# Side-chain chemistry of a minibinder against B1L550

This site on UniProt protein B1L550 mixes nonpolar side chains, charged groups and exposed backbone. A binder must cover the nonpolar surface while compensating polar groups for the water they lose. All structures and binding outcomes here are computed, not measured.

Target sequence: MRLPEELLERARDIHSEAPSHRIKLDRVGSFGLKVPVEFKGFLLLAEADVWVSLPEGRRGVDLSRQVEAIYELSNPPKDPFSLCREAAISLLEKLNYADSSGVSIRFDAPLQDGESLKYYGVEISSIASDEIINKIRVEILGMTACPCTAELIRAYKSSEIAATHTQRSLGILEVSTKAEHPDPDKLASIIERAMSSPLRTYTKRPDEGGLVIRSLSNARLAEDVVREMIHLFLEEFGHLPEDTHILAAVRSMESVHMHDIYAERSFSLDEIRKEISSH

Starting 98-residue minibinder: SEEEAERLADEFRELAERLGYDEIEVTREGNRFTVEAERNGVRVRITVTRDGEEIRVTVEIEKDGKRIRFEYRFTSPEELEKALKEIERIIRLFLEEE

Initially, binder strand 5 pairs with the backbone of target Asp130 and Ile132, while binder helix 2 lies along target Ser82, Glu86, Ile89 and Ser90. Each design modifies the working design, meaning the best so far. Residues belong to the binder unless marked as the target's.

## p.Glu79Lys and p.Ala83Ile

Against the starting design, this variant wins on predicted affinity. Glu79 has no stable target partner, whereas Lys79 forms a salt bridge with target Glu180. Neither Ala83 nor Ile83 makes a lasting contact. Charge complementarity plausibly helps, although the mutations are not separated. Both enter the working design.

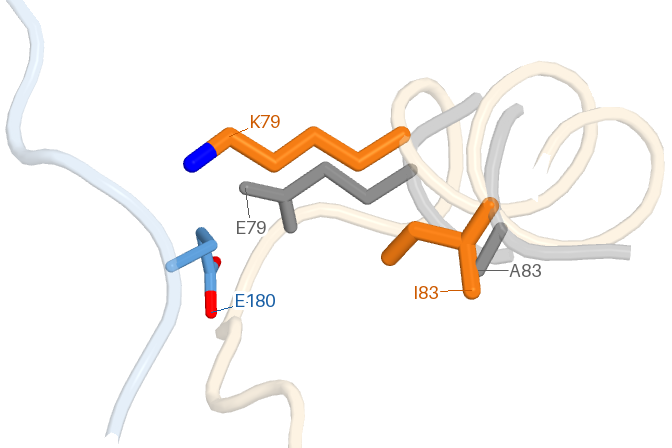
p.Glu79Lys and p.Ala83Ile with target Glu180, showing old side chains in gray, new ones in orange and the target in blue. Each close-up shows one of several predicted models, with close polar atoms joined by dashes; some don't hold up in repeat predictions, and the text doesn't count them.

## p.Phe74Val, p.Lys79Glu and p.Ile83Val

Given these mutations, the model expects essentially unaltered binding. The bridge to target Glu180 disappears, positions 74 and 83 remain unengaged, and Glu54 meets target His239. The bridge may therefore be dispensable, or its loss offset. The working design stands.

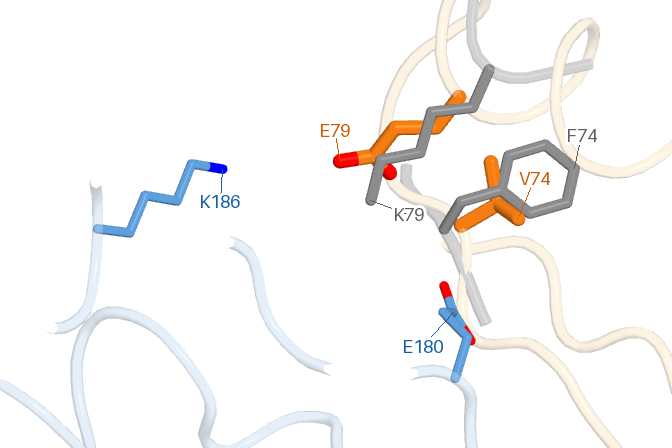
p.Lys79Glu and p.Phe74Val with target Glu180 and Lys186.

## p.Val42Ile and p.Leu95Ala

Computationally, this binder compares unfavorably with the working design. Neither position engages the target before or after, and a new contact between Glu54 and target His239 does not explain the loss. Both mutations are dropped.

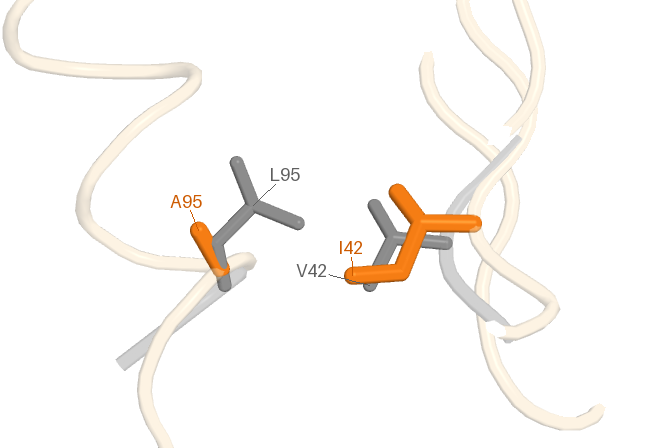
p.Val42Ile and p.Leu95Ala, with no target residue near enough to draw.

## p.Arg73Lys, p.Glu86Asn and p.Leu93Lys

The model indicates greatly impaired binding for this design. Beforehand, Arg73 touches target Ala179 and Pro241 and hydrogen-bonds to target Glu180 and His239. Binder Glu86 hydrogen-bonds to target Ser82 and pairs with target Arg85, while Leu93 rests on target Ser90. The variant cannot be placed reliably, so its contacts are uncertain. Removing a carboxylate and putting charge at a packing position could both be costly. Nothing is retained.

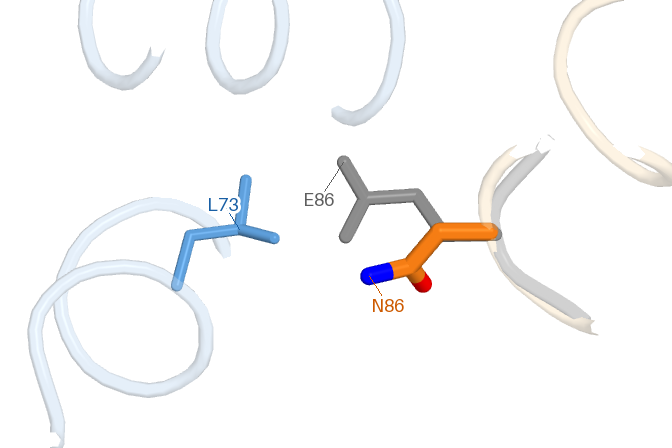
p.Glu86Asn with target Leu73, the earlier binder superposed on the new pose.

## p.Glu71Leu and p.Arg73Thr

Against the working design, this variant roughly ties on predicted affinity. Where Glu71 only grazes the surface, Leu71 lies against target Lys178 and Ala179 and pairs with the backbone of target Glu180. Thr73 keeps the backbone bond to target Glu180 but loses arginine's other contacts, while Glu54 reaches target His239. Gains and losses may cancel, and neither mutation is kept.

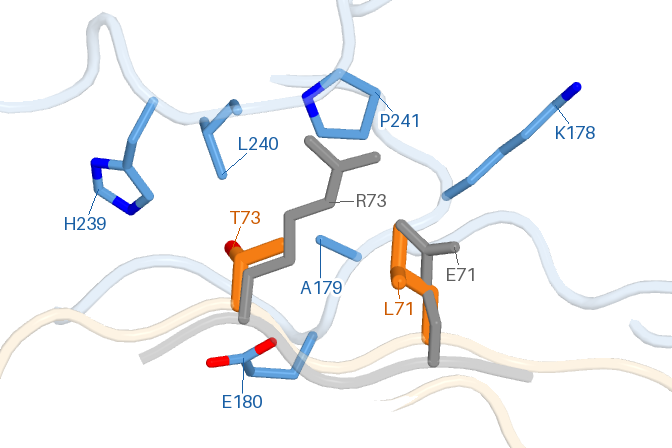
p.Arg73Thr and p.Glu71Leu with target Lys178 to Glu180 and His239 to Pro241.

## p.Ala5Leu, p.Val44Ile and p.Lys66Arg

With these mutations, the model expects improved binding. Lys66 hydrogen-bonds to the backbone of target Asn96; Arg66 also reaches the backbone of target Leu92 and Ala98 and leans on that leucine. Its broad guanidinium group plausibly suits clustered carbonyls, though positions 5 and 44 could contribute without touching the target. All three carry forward.

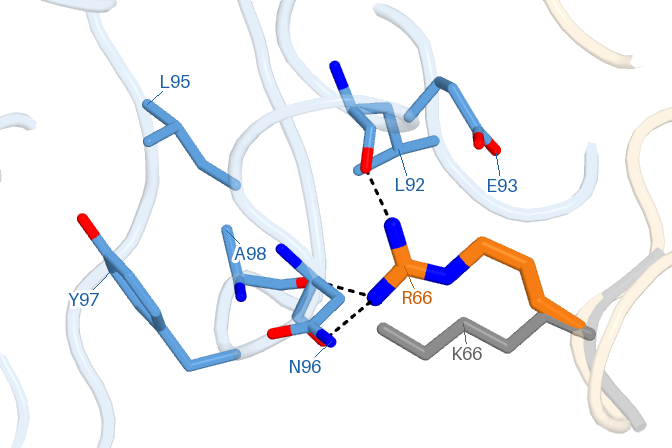
p.Lys66Arg with target Leu92, Asn96, Ala98 and their neighbors.

## p.Glu71Leu, p.Arg73Val and p.Phe94Trp

In the computation, this design binds less favorably than the working design. Leu71 adds packing against target Lys178 and Ala179. Val73 touches target Ala179 and His239, and Arg56 takes over hydrogen bonding to that histidine's backbone. Trp94 meets target Ile89 and Glu93, as Phe94 does, but Ile68 loses target Ile132. The larger ring may disturb neighboring packing. The set is discarded.

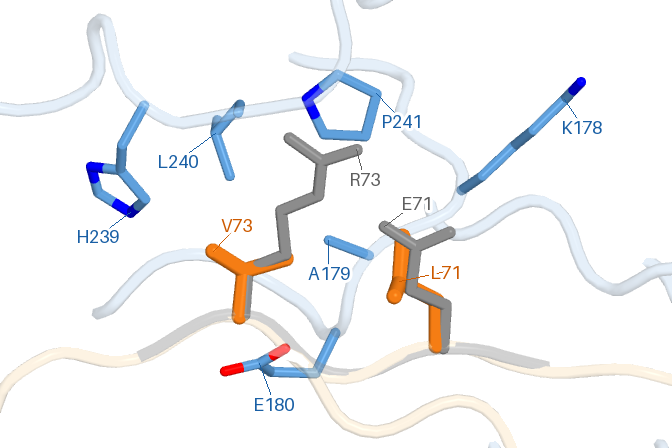
p.Arg73Val and p.Glu71Leu with target Lys178 to Glu180 and His239 to Pro241.

## p.Glu71Leu, p.Arg73Val and p.Leu95Phe

Model output for this combination shows slightly impaired binding. Leu71 and Val73 repeat their contacts from the previous design, and neither Leu95 nor Phe95 engages the target. Ile68 shifts from target Ile89 to target Leu92, perhaps through indirect repacking. The working design is unchanged.

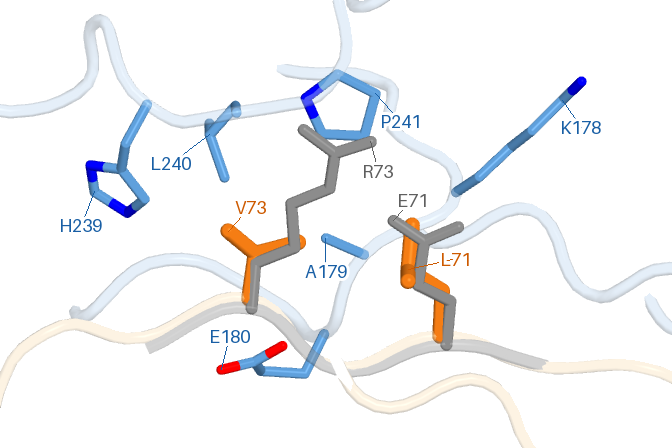
p.Arg73Val and p.Glu71Leu beside the target segments around Ala179 and Leu240.

## p.Glu71Leu, p.Arg73Val and p.Lys85Glu

This variant narrowly beats the working design on predicted affinity. Leu71 again covers target Lys178 and Ala179, Val73 touches target Ala179, and Arg66 loses its hydrogen bond to target Leu92. Position 85 has no steady partner in either form. Because the two preceding designs share the other mutations, the third mutation appears to tip the balance, here possibly through helix stability or longer-range electrostatics. All three are adopted.

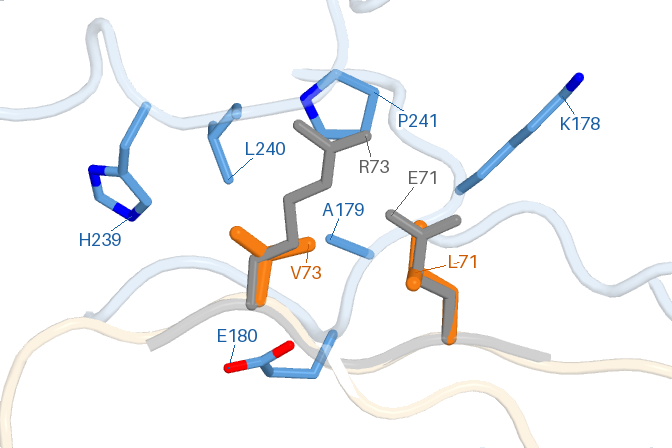
p.Arg73Val and p.Glu71Leu with target residues including Lys178, Ala179 and Glu180.

## p.Thr27Val, p.Thr34Ile and p.Glu85Lys

Given these mutations, expected binding is sharply diminished. None of the original residues holds a target contact, and the variant's contacts are unknown, leaving the loss unexplained. None is kept.

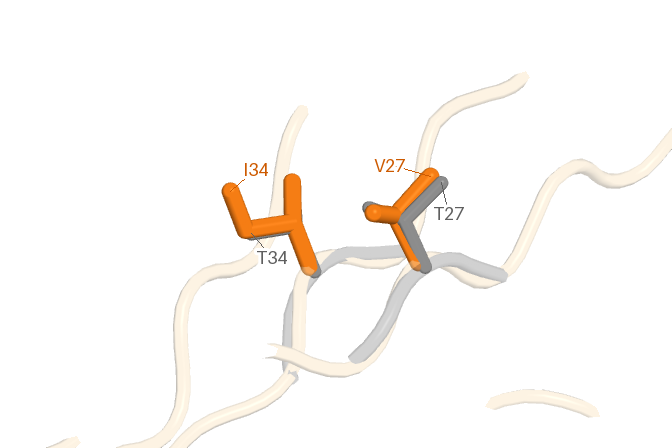
p.Thr27Val and p.Thr34Ile, the earlier binder superposed on the new pose, with no target residue nearby.

## p.Val42Ile and p.Glu85Lys

Computationally, this binder falls slightly behind the working design. Both positions stay clear of the target, and Arg66 regains its bond to target Leu92, so the contacts offer no explanation. The pair is dropped.

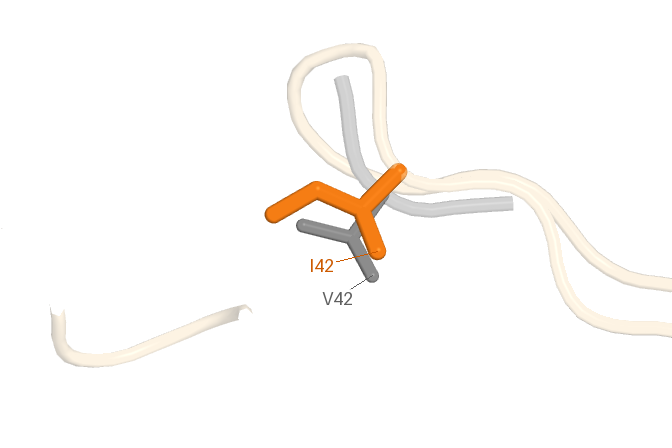
p.Val42Ile, with no target residue in drawing range.

## p.Leu71Met and p.Ile83Tyr

For this pair, the model reports severely impaired binding. In the working design, Leu71 covers target Lys178 and Ala179, and Ile83 brushes target Glu180. The variant has no dependable bound geometry, so neither mutation can be singled out. The working design stands.

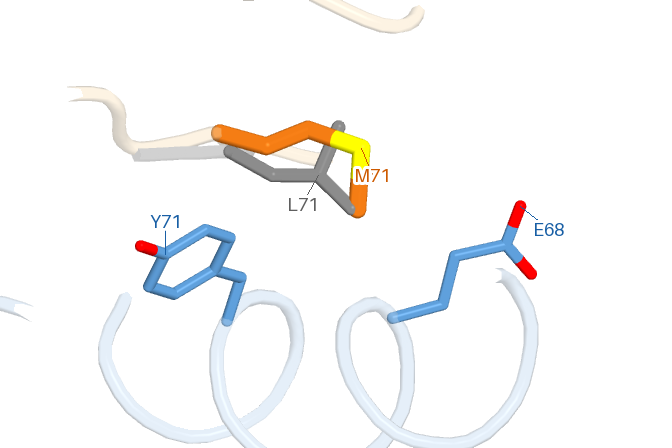
p.Leu71Met with target Glu68 and Tyr71, the earlier binder superposed on the new pose.

## p.Ala37Ile and p.Glu85Lys

Against the working design, this variant loses slightly on predicted affinity. Neither position contacts the target before or after, and Arg66 again recovers its bond to target Leu92. Each return to Lys85 has accompanied a loss, suggesting a preference for glutamate, although other mutations are always present. Neither change is retained.

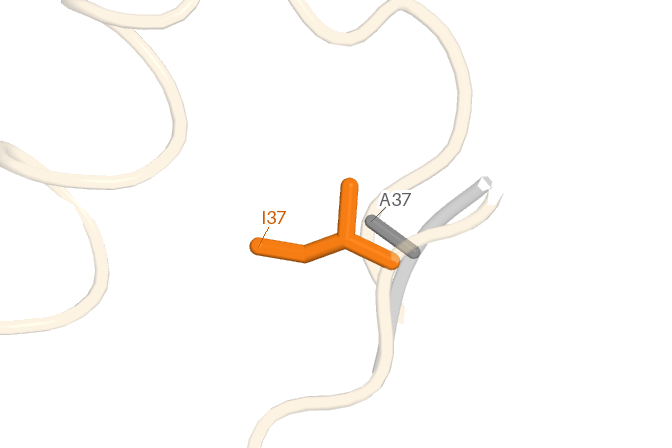
p.Ala37Ile, with no target residue close enough to show.

## p.Leu71Met and p.Leu93Met

With both methionines, the model expects slightly improved binding. Met71 preserves leucine's contacts. Whereas Leu93 touches only target Ser90, Met93 also reaches target Leu73 and Glu86, and the bond from Arg66 to target Leu92 returns. The longer, flexible side chain at 93 may fit this helical surface better, though its effect is not isolated. Both join the working design.

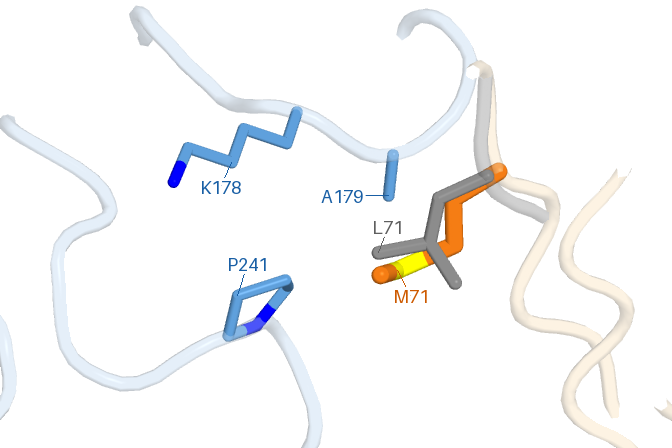
p.Leu71Met with target Lys178, Ala179 and Pro241.

## p.Ile68Leu, p.Arg69Trp and p.Met93Leu

Computed binding for this design is far less favorable than for the working design. Beforehand, Ile68 sits against target Ile89 and Ile132, Arg69 pairs with the backbone of target Asp130 and Ile132, and Met93 spans target Leu73, Glu86 and Ser90. No trustworthy placement emerges afterward. Altered branching beside a bulky indole might disrupt strand pairing. All three are discarded.

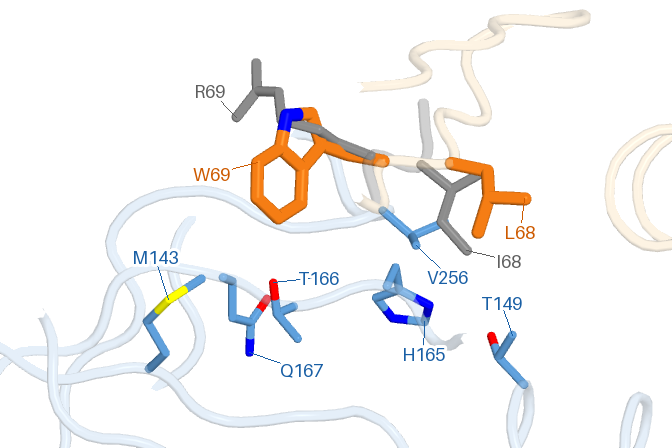
p.Arg69Trp and p.Ile68Leu with target residues including Met143, His165 and Val256, the earlier binder superposed on the new pose.

## p.Glu60Thr and p.Ser76Asp

Model output for this pair indicates largely unaltered binding. Neither site engages the target in either form. Elsewhere, Arg67 bridges to target Asp130, Val73 meets target Pro241, and Arg66 shifts its packing from target Leu92 to target Asn96. These rearrangements bring no evident benefit, and the working design stays.

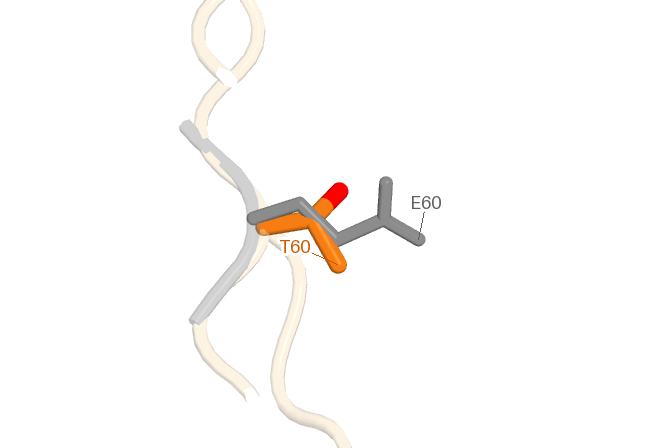
p.Glu60Thr, with no target residue nearby.

## p.Thr47Glu, p.Asp51Asn and p.Ile83Tyr

This variant approximately ties with the working design on predicted affinity. Positions 47 and 51 remain outside the interface, while Tyr83 gains packing against target Glu180. Arg67 and Lys82 form salt bridges with target Asp130 and Asp79, respectively, and Glu97 no longer lies near target Glu93. The contacts do not explain the lack of gain, but Tyr83 appears tolerated in this setting. None is adopted.

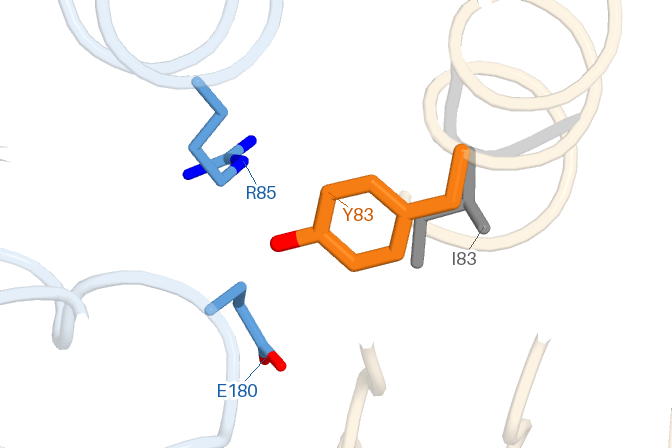
p.Ile83Tyr with target Arg85 and Glu180.

## The resulting binder and the site's preferences

The best design is the one that adds p.Leu71Met and p.Leu93Met. Relative to the start, it carries p.Ala5Leu, p.Val44Ile, p.Lys66Arg, p.Glu71Met, p.Arg73Val, p.Glu79Lys, p.Ala83Ile, p.Lys85Glu and p.Leu93Met. Its predicted binding is far better than the starting design's, and its interface is confidently modelled.

Final sequence: SEEELERLADEFRELAERLGYDEIEVTREGNRFTVEAERNGVRIRITVTRDGEEIRVTVEIEKDGRRIRFMYVFTSPEKLEKILEEIERIIRMFLEEE

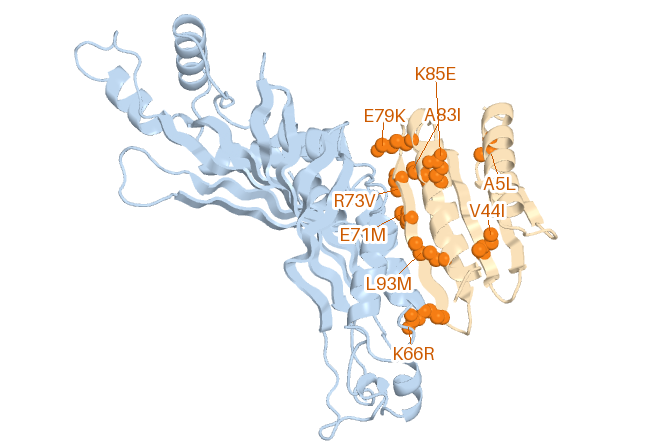
The final complex, with the target pale blue, the binder pale orange and side chains that differ from the start as orange spheres.

The predictions favor a binder strand anchored by backbone hydrogen bonds, from position 69 to target Asp130 and Ile132, and from positions 71 and 73 to target Glu180. Arginine at 66 suits the backbone of target Leu92, Asn96 and Ala98. Methionine or leucine at 71 and valine at 73 fit around target Ala179, although their benefit depends on accompanying mutations.

Nonpolar Ile68, Phe70, Ile90 and Phe94 surround target Ile89, and Met93 extends the packing to target Leu73. Binder Glu86 and Lys63 complement the charges of target Arg85 and Glu93, respectively. Glutamate appears preferable at 85 despite making no direct contact.

The predictions disfavor changing Ile68 and Arg69 together, or removing the acid at 86 while placing charge at 93, though both warnings come from designs with a further mutation. They also argue against treating positions outside the interface as free to vary, or assuming that an added salt bridge improves a design.